Side-chain swaps in a nanobody against the minor tail protein

Target, the minor tail protein: MADMKRYDVMVRVEFTWENEYGDERTTWATNIGQYTSNNPDSLPEYVAAHHIKFEPPGGENVRRVLFSEITQYTLNEVD

Starting nanobody, numbered sequentially rather than by an antibody scheme: EVQLLESGGGEVQPGGSLRLSCAASGFTFSSYQMSWYRQAPGKQREWVSTITRRGRINYAESVKGRFTISRDNAKNTLYLQMSSLRAEDTAVYYCAALILDEEVLYVALYWGQGTLVTVKP

This is the structural model for those sequences.
């Protein structure tokens, strides 16, 4: 049986996007949580893919997203 | 629509090598980080390696030194060169792209169908 362990996880995703006026913006979204896993190396992408929602600042309309990427994460085993 | 099509899987002896390819379409390939995952029988899918849009590379500890990820943005193709293969590397290998879905504004992993790699005992 694989050992399931608990981790404190922070993941930050950077979004580069265009608003409705064609202005390029950079925005970060972060999730901080505790997750149980027997494969902690996969946690940053898992958290990004399941727990990160992009919310444009000030309610701006998104014309398109130019790119997104995980730019920072931390991962610490807890008891 | 995002499509990821893996190829290059097969059967090899321990110590052997294989090169996996992933053909991508339906998104701007050069703009997003790409990953390989694998799923062995009876196990959860596990991360293998990631290459970012800027070319930064990370590997799972279990494959470090044996696997090499690369990308060819001109061909919209992601690669995984596997060497020194072991029985525990037997798995279905999946290509993945981490992309923001512009309609729902959630980041998601998009997956290929997978290609089977079998390393004989």
């Amino acid at each position: 049986m694989a050992d399931m362990k608990r981790y404190d996880v922070m993941v930050r995703v950077e979004f580069t996007w265009e608003n409705e006026y064609g202005d390029e913006r950079t925005t970060w979204a972060t999730n901080i949580g505790q997750y149980t896993s027997n494969n902690p190396d996969s946690l940053p992408e898992y958290v990004a893919a399941h727990h990160i929602k992009f919310e444009p600042p000030g309610g701006e309309n998104v014309r398109r997203v130019l790119f997104s990427e995980i730019t920072q994460y931390t991962l610490n085993e807890v008891d | 629509e995002v499509q990821l099509l893996e190829s290059g899987g097969g059967e090899v002896q321990p110590g052997g090598s294989l090169r996996l390819s992933c053909a991508a379409s339906g998104f701007t390939f050069s703009s997003y980080q790409m990953s390989w995952y694998r799923q062995a029988p009876g196990k959860q899918r596990e991360w293998v390696s990631t290459i970012t849009r800027r070319g930064r590379i990370n590997y799972a500890e279990s494959v470090k030194g044996r696997f090499t990820i690369s990308r060819d943005n001109a061909k919209n193709t992601l690669y995984l060169q596997m060497s020194s293969l072991r029985a525990e590397d037997t798995a279905v290998y999946y290509c993945a792209a981490l992309i923001l879905d512009e309609e729902v504004l959630y980041v998601a992993l998009y997956w290929g169908q997978g290609t089977l790699v079998t390393v004989k005992p």

Nothing here was measured in the lab; all structures and binding effects are computational predictions.

1. The binder is changed by three swaps: Tyr32 to Trp in CDR1, Arg54 to Lys in CDR2 and Leu105 to Ala in CDR3. What follows is a predicted impairment of binding. In the parent (the best design so far), Tyr32 rests against target Phe67, and Leu105 against target Phe54 and Pro56. Alanine probably gives up some of that hydrophobic contact, but the variant cannot be placed reliably on the target, and no one swap can be blamed.

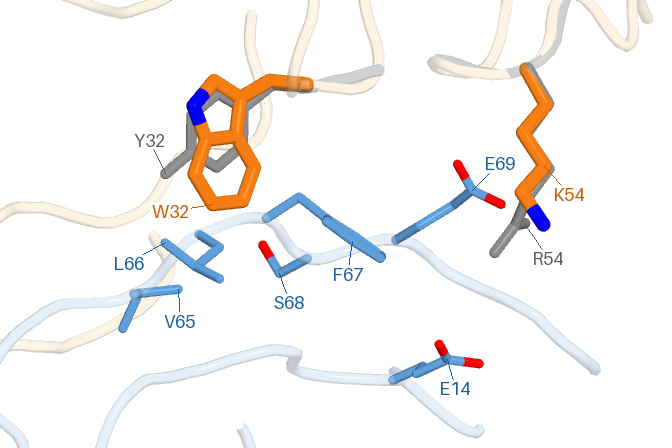
Tyr32 to Trp and Arg54 to Lys, overlaid on the parent's pose near target Glu14, Phe67 and Glu69, with old side chains gray, new ones orange and target residues blue. The close-ups each come from a single predicted structure, whose polar contacts are dashed; only those that persist from model to model count as bonds in the text.

2. Introduce Leu100 to Gln, Glu102 to Lys and Leu105 to Gly, all in CDR3, and what you get is a decline in predicted binding. The parent's two leucines cover target Phe15, Phe54, Pro56 and Val65, while Glu102 lies against target Arg64. The new binding geometry is uncertain, though lost hydrophobic cover and a positive charge beside an arginine are both plausible costs.

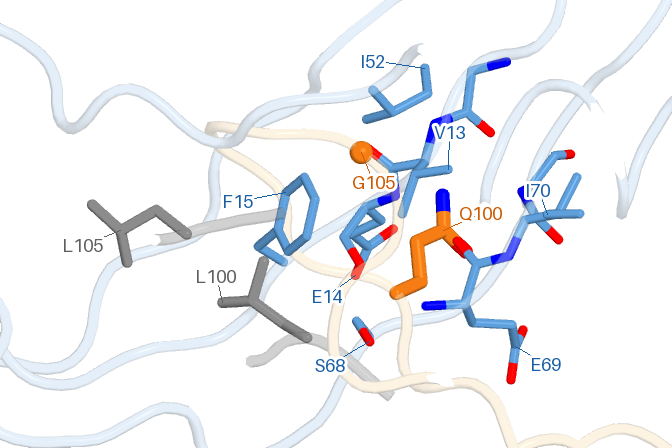
Leu100 to Gln and Leu105 to Gly on the parent's pose, with target Val13, Phe15 and Ile52.

3. The Arg53 to Asn swap in CDR2 enhances predicted affinity. Asparagine keeps the contact with target Phe67 but drops a backbone hydrogen bond to target Glu69. Elsewhere, binder Gln33 gains packing with target Ile70, and binder Arg45 a backbone hydrogen bond with target Asn39, while binder Tyr32, Thr50 and Leu109 lose contacts. This mixed exchange does not clearly explain the gain. The variant becomes the parent.

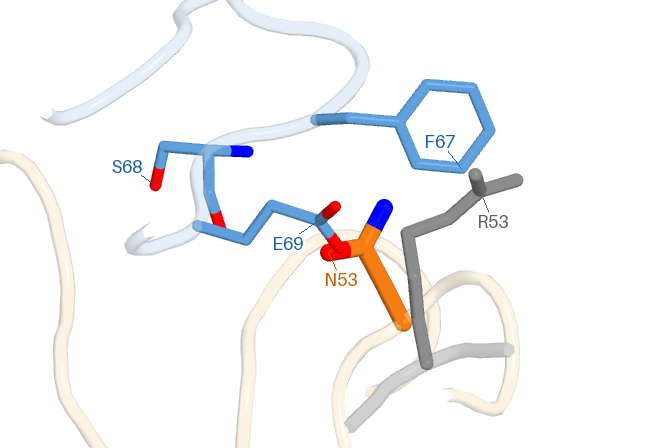
Arg53 to Asn beside target Phe67, Ser68 and Glu69.

4. The model says that Tyr32 to Met, Asn53 to Met and Val107 to Thr together greatly weaken the interface. Val107, in CDR3, normally nestles among target Phe15, Ala48, Ala49 and Ile52. Threonine has a similar shape but would bring a hydroxyl into that nonpolar pocket. That is only a suspicion, given the accompanying swaps and the lack of a dependable structure.

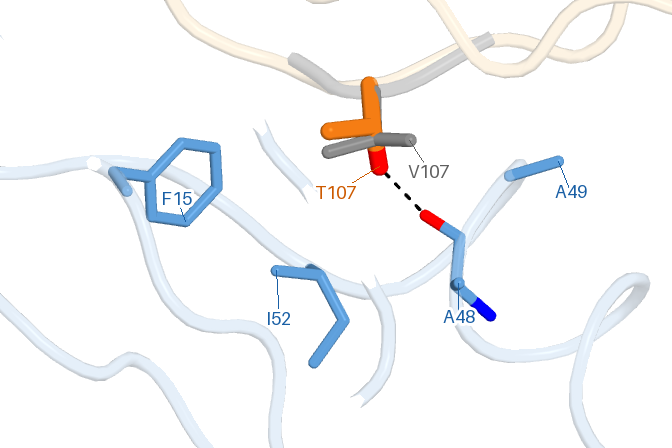
Val107 to Thr among target Phe15, Ala48, Ala49 and Ile52.

5. The parent takes Arg54 to Lys, Leu98 to His and Leu105 to His, and the predicted result is severe impairment. Arg54 forms a salt bridge with target Glu14 in the parent, Leu98 in CDR3 meets target Ala48, Ala49 and Ile70, and Leu105 lies on target Phe54. No convincing complex emerges; polar histidine rings may be poor substitutes for leucine on these greasy surfaces.

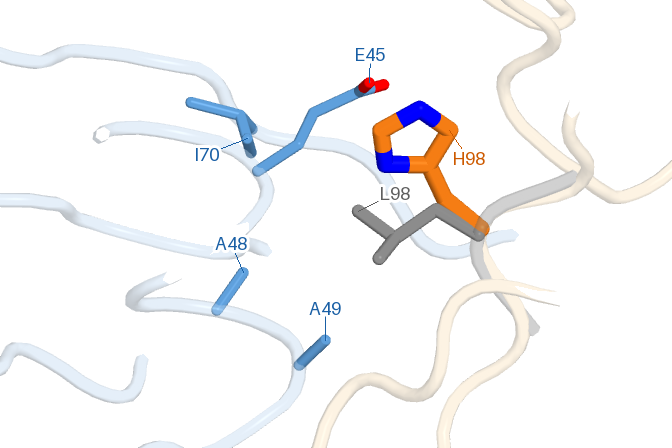
Leu98 to His on the parent's pose, near target Ala48, Ala49 and Ile70.

6. Introduce Leu98 to Trp alone and you get a steep decline in computed binding. Leucine fits between the target's helical Ala48 and Ala49 and its strand residue Ile70. With tryptophan, the binder's placement becomes unreliable. Both side chains are hydrophobic, so the likely trouble is fitting a large, rigid ring into a space suited to leucine.

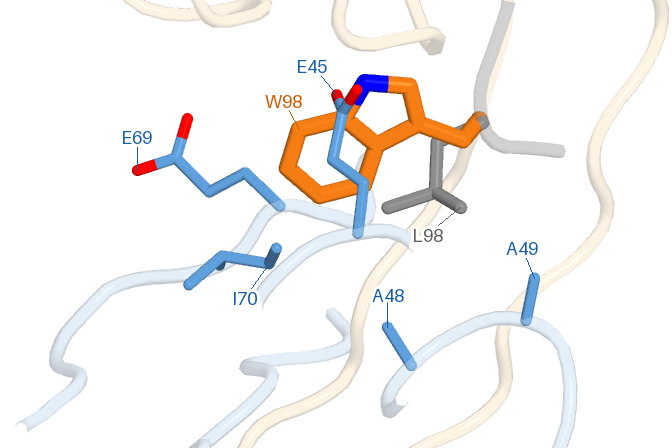
Leu98 to Trp on the parent's pose, near target Glu45, Ala48, Ala49 and Ile70.

7. The Tyr106 to Gly swap in CDR3 sharply reduces predicted affinity. Tyrosine lies across target Ile52 and Lys53, and the variant has no well-defined binding mode. Beyond removing the ring, glycine may loosen a stretch that needs to stay ordered, since neighboring binder residues 105 and 107 hydrogen-bond to the target strand, backbone to backbone.

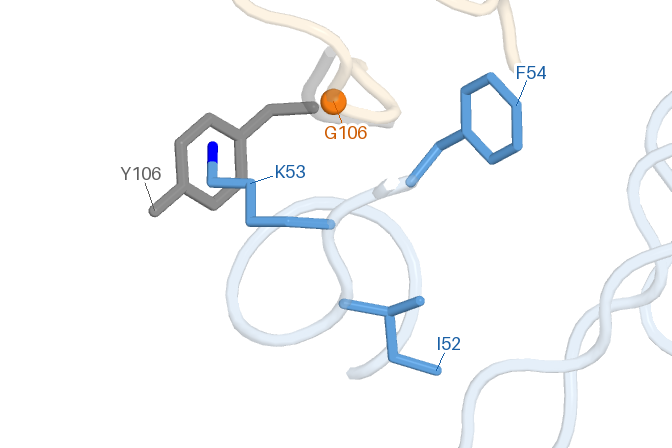
Tyr106 to Gly beside target Ile52, Lys53 and Phe54.

8. According to the model, Ser30 to Thr, Arg54 to Lys and Glu102 to Asp weaken the interface. Ser30 in CDR1 has no lasting target contact, but Arg54 pairs with target Glu14, and Glu102 hydrogen-bonds to the backbone of target Val65. Lysine and aspartate keep the charges while shortening the reach, which could matter, although the variant's structure is too uncertain to tell.

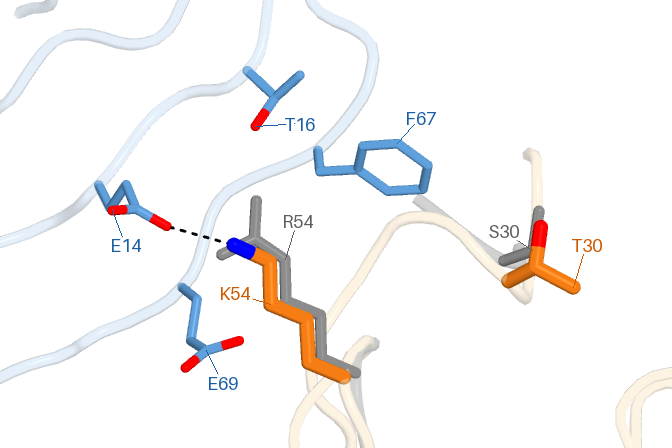
Arg54 to Lys and Ser30 to Thr, with target Glu14, Phe67 and Glu69.

9. The binder is changed by Ser31 to Gly, Gln33 to Pro and Arg56 to Gly, and a large predicted loss of binding follows. In the parent's CDR1, Ser31 hydrogen-bonds to target Leu66 and Ser68, and Gln33 to target Glu45 and Ile70. Arg56 in CDR2 makes a salt bridge with target Glu69. Stripping out these polar side chains together probably explains why no trustworthy arrangement is found.

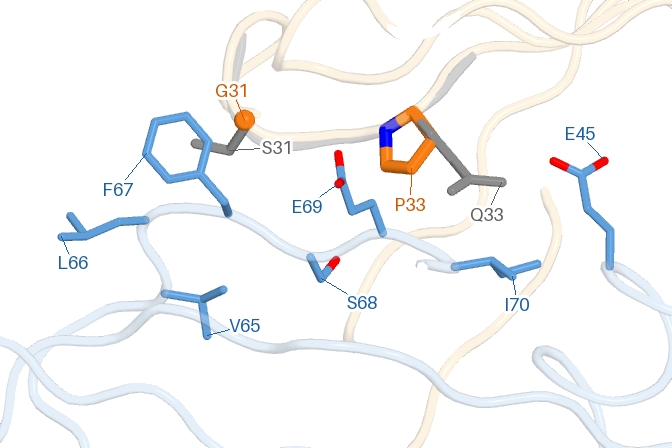
Gln33 to Pro and Ser31 to Gly on the parent's pose, near target Glu45, Leu66, Ser68 and Ile70.

10. Introduce Glu102 to Val and you get no real shift in predicted binding. The hydrogen bond from this position to the backbone of target Val65 goes, and valine only grazes target Val62 and Val65. Binder Ser31 and Tyr32 pick up contacts with Val65, and binder Leu109 with target Ala49, which may compensate. The parent keeps Glu102.

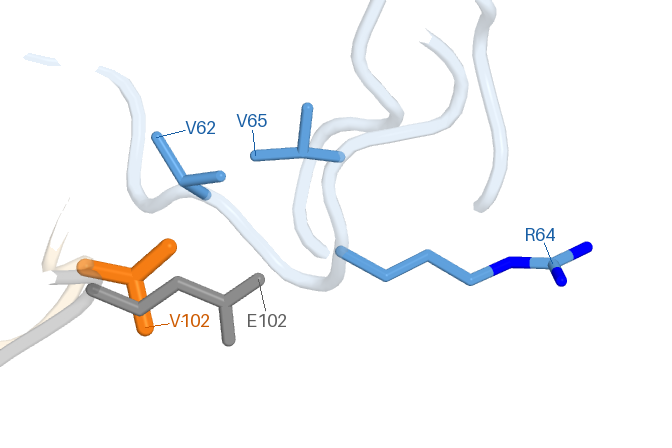
Glu102 to Val near target Val62, Arg64 and Val65.

11. The Leu109 to Val swap in CDR3 greatly reduces computed affinity. Leucine leans on Glu45 in the target's helix, whereas the valine variant cannot be positioned with any certainty. Valine is shorter and branches closer to the backbone, so it may fall short of the helix or alter the loop's shape.

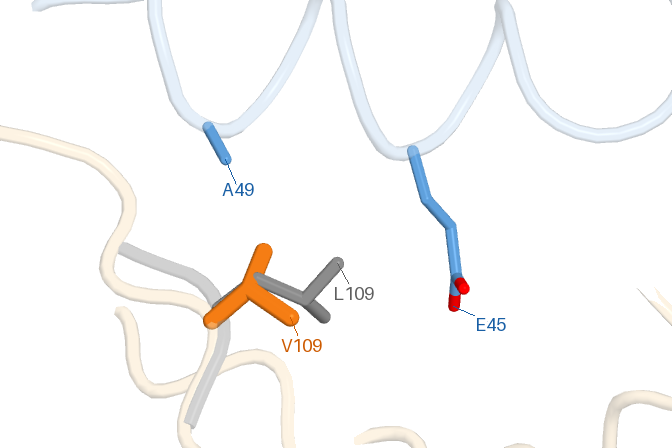
Leu109 to Val on the parent's pose, beside target Glu45 and Ala49.

12. The model says Arg54 to Tyr, on its own, badly weakens the interface. Arginine forms a salt bridge with target Glu14 and lies against target Glu69, a natural setting for a positive charge. The tyrosine's contacts are unresolved, but losing that charge next to two glutamates is the simplest reading.

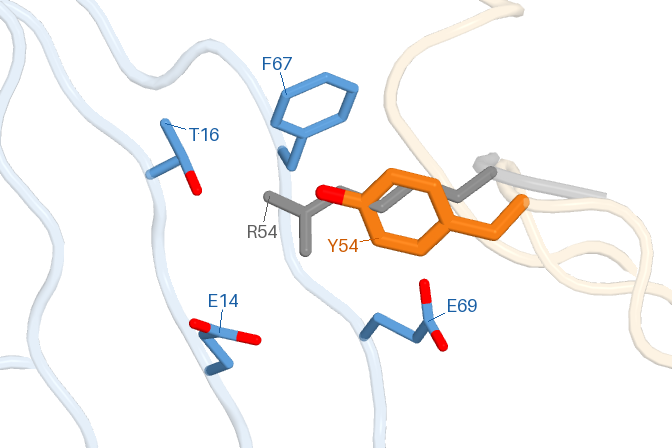
Arg54 to Tyr near target Glu14, Thr16, Phe67 and Glu69.

13. Swapping Ser35 to Lys, at the end of CDR1, brings a severe predicted impairment. Serine hydrogen-bonds to target Glu45, as does nearby binder Gln33. Lysine looks attractive beside a glutamate, yet no credible complex results. Most likely the site has room for a small hydrogen-bond donor but not for a long, charged one.

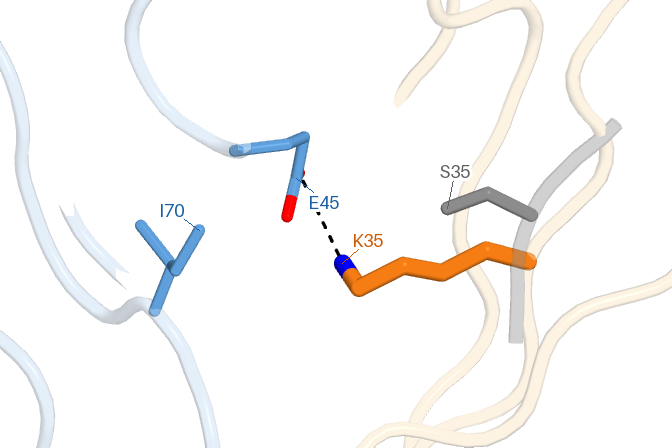
Ser35 to Lys beside target Glu45 and Ile70.

14. Introduce Asn53 to Pro, Arg54 to Tyr and Leu100 to Gly and you get a large drop in expected binding. The tyrosine swap is already damaging alone. Proline may also distort CDR2 beside target Phe67, and glycine removes the side chain covering target Phe15, Phe54 and Val65. The bound geometry is unclear, and these effects cannot be separated.

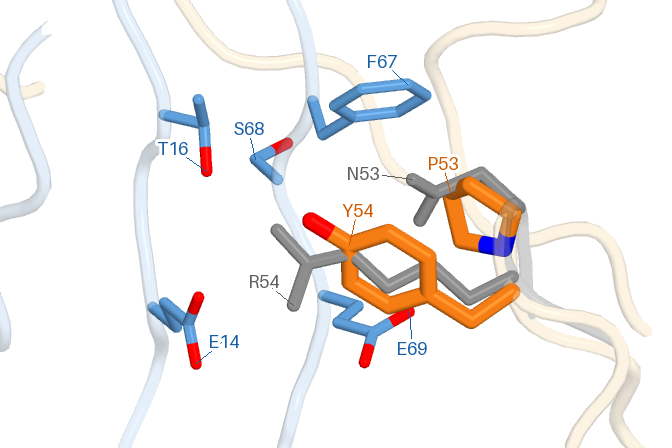
Arg54 to Tyr and Asn53 to Pro on the parent's pose, near target Glu14, Phe67 and Glu69.

15. The Val107 to Leu swap greatly enhances predicted affinity. Leucine retains the packing with target Phe15, Ala48 and Ile52, along with the backbone hydrogen bond to Ile52. It gives up target Ala49 and now reaches target Val13. The longer side chain seems to fill this hydrophobic pocket between helix and strands more completely. Leu107 joins Asn53 in the new parent.

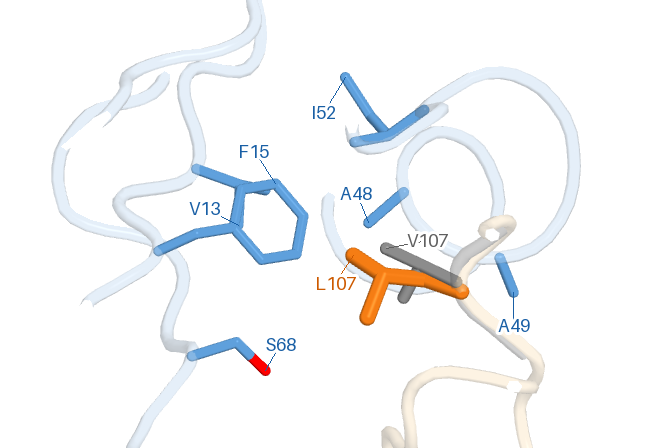
Val107 to Leu among target Val13, Phe15, Ala48, Ala49 and Ile52.

16. Leu98 to Trp is tried on this new parent, and the model says it greatly weakens the interface. Leu98 still sits against target Ala48, Ala49 and Ile70, and tryptophan again leaves the binder without a settled position. Changing residue 107 has apparently opened no room for the ring.

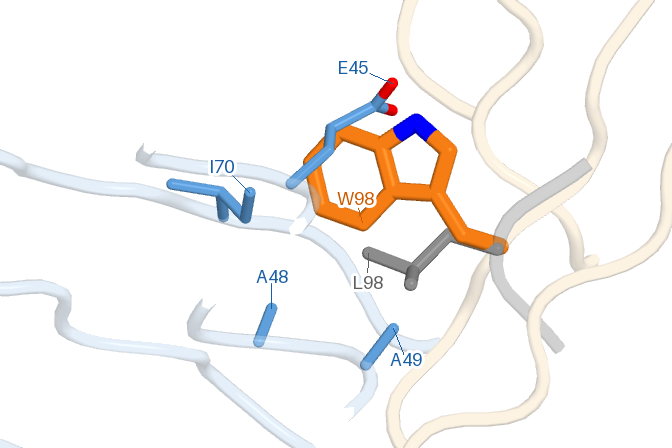
Leu98 to Trp on the updated parent's pose, near target Ala48, Ala49 and Ile70.

17. The binder is changed by Ser31 to Asp, and what follows is a large predicted impairment. Aspartate keeps the backbone pairing with target Ser68 and touches target Leu66 and Phe67, but serine's hydrogen bond to the Leu66 backbone disappears. A hydroxyl can donate to a backbone carbonyl and a carboxylate cannot, so the swap probably leaves an unsatisfied charge against the strand.

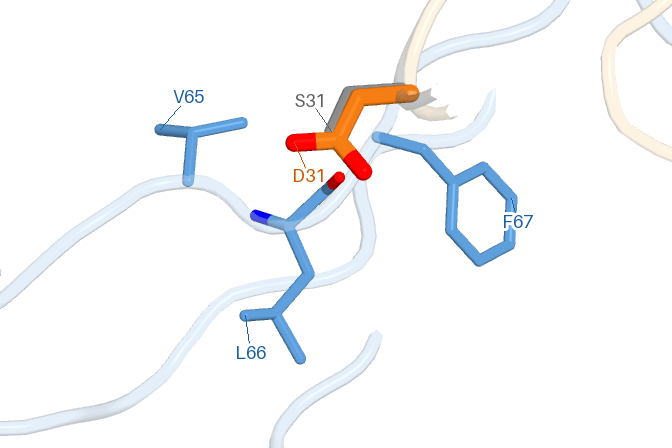
Ser31 to Asp beside target Val65, Leu66 and Phe67.

18. Introduce Asn53 to Arg, Tyr106 to Trp and Ala108 to Lys, and predicted binding stays about the same. Arg53 regains its backbone hydrogen bond to target Glu69, Trp106 extends to target His51, and Lys108 in CDR3 just brushes target Ala49, as alanine does. Meanwhile, binder Thr52, Arg54 and Arg56 lose contacts with target Glu69, so gains and losses may cancel. None of these swaps is kept.

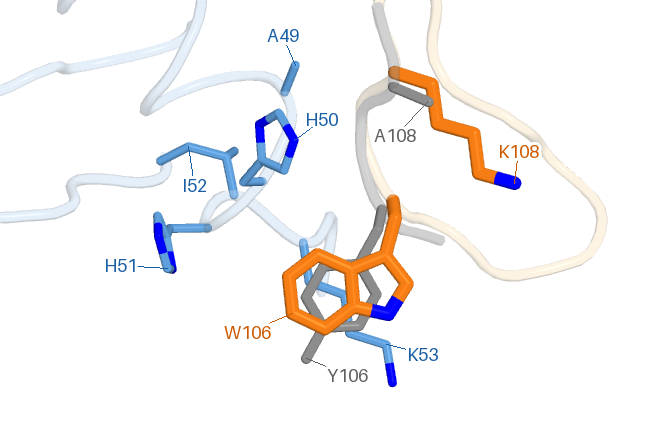
Tyr106 to Trp and Ala108 to Lys, with target Ala49, His51, Ile52 and Lys53.

19. The combination of Ser31 to Thr, Thr52 to His and Tyr106 to Lys enhances predicted affinity. Thr31 keeps serine's hydrogen bonds and adds packing against target Val65, Leu66 and Phe67. His52 in CDR2 still touches target Glu69 but loses the hydrogen bond, and Lys106 only skims the target. Binder Arg54 gains contact with target Phe67, and binder Glu102 with target Val65, while Leu107 loses its backbone bond to target Ile52. Thr31 is a plausible contributor, but no variant isolates it. All three swaps are kept.

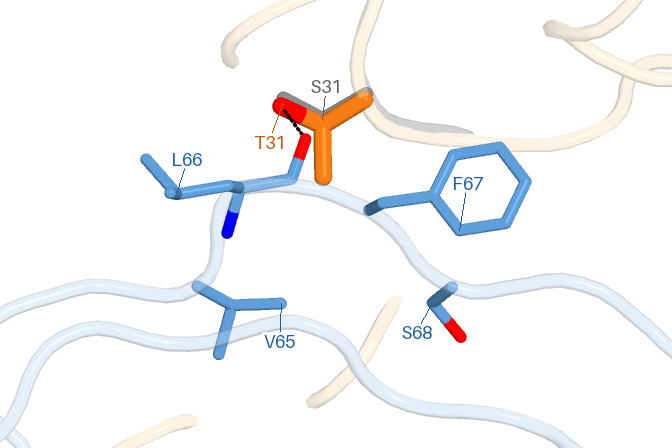
Ser31 to Thr beside target Val65, Leu66, Phe67 and Ser68.

Variant 19 is the best overall and is predicted to bind far better than the start. It carries Ser31 to Thr, Thr52 to His, Arg53 to Asn, Tyr106 to Lys and Val107 to Leu.

Final sequence: EVQLLESGGGEVQPGGSLRLSCAASGFTFSTYQMSWYRQAPGKQREWVSTIHNRGRINYAESVKGRFTISRDNAKNTLYLQMSSLRAEDTAVYYCAALILDEEVLKLALYWGQGTLVTVKP

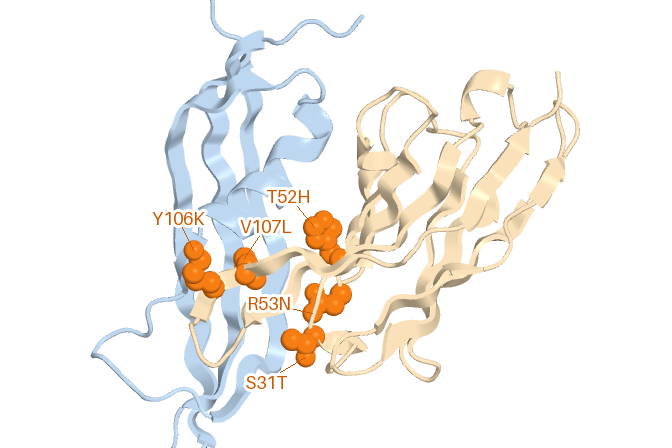
The whole final complex, with the target pale blue, the binder pale orange and side chains that differ from the start as orange spheres.

Against this target, the predictions favor leucine-sized hydrophobic side chains along CDR3. The clearest cases are binder position 107, reaching target Val13 and Phe15; position 98, between the target helix and Ile70; and position 109, against that helix. Binder Leu100 and Leu105 cover the patch around target Phe54, though they are only changed alongside other residues. Positions 102 and 106 look more forgiving: valine is tolerated at 102, as are tryptophan and lysine at 106 in combination with other swaps.

On the polar side, the predictions favor a small hydroxyl side chain at binder position 31 to meet the target's strand backbone, and arginine at 54 for target Glu14 and Glu69, with asparagine preferred over arginine at 53. Binder Gln33, Ser35 and framework Tyr37 supply the hydrogen bonds to target Glu45. The changes to avoid, each computed to be very costly on its own, are aspartate at 31, lysine at 35, tyrosine at 54, tryptophan at 98, glycine at 106 and valine at 109.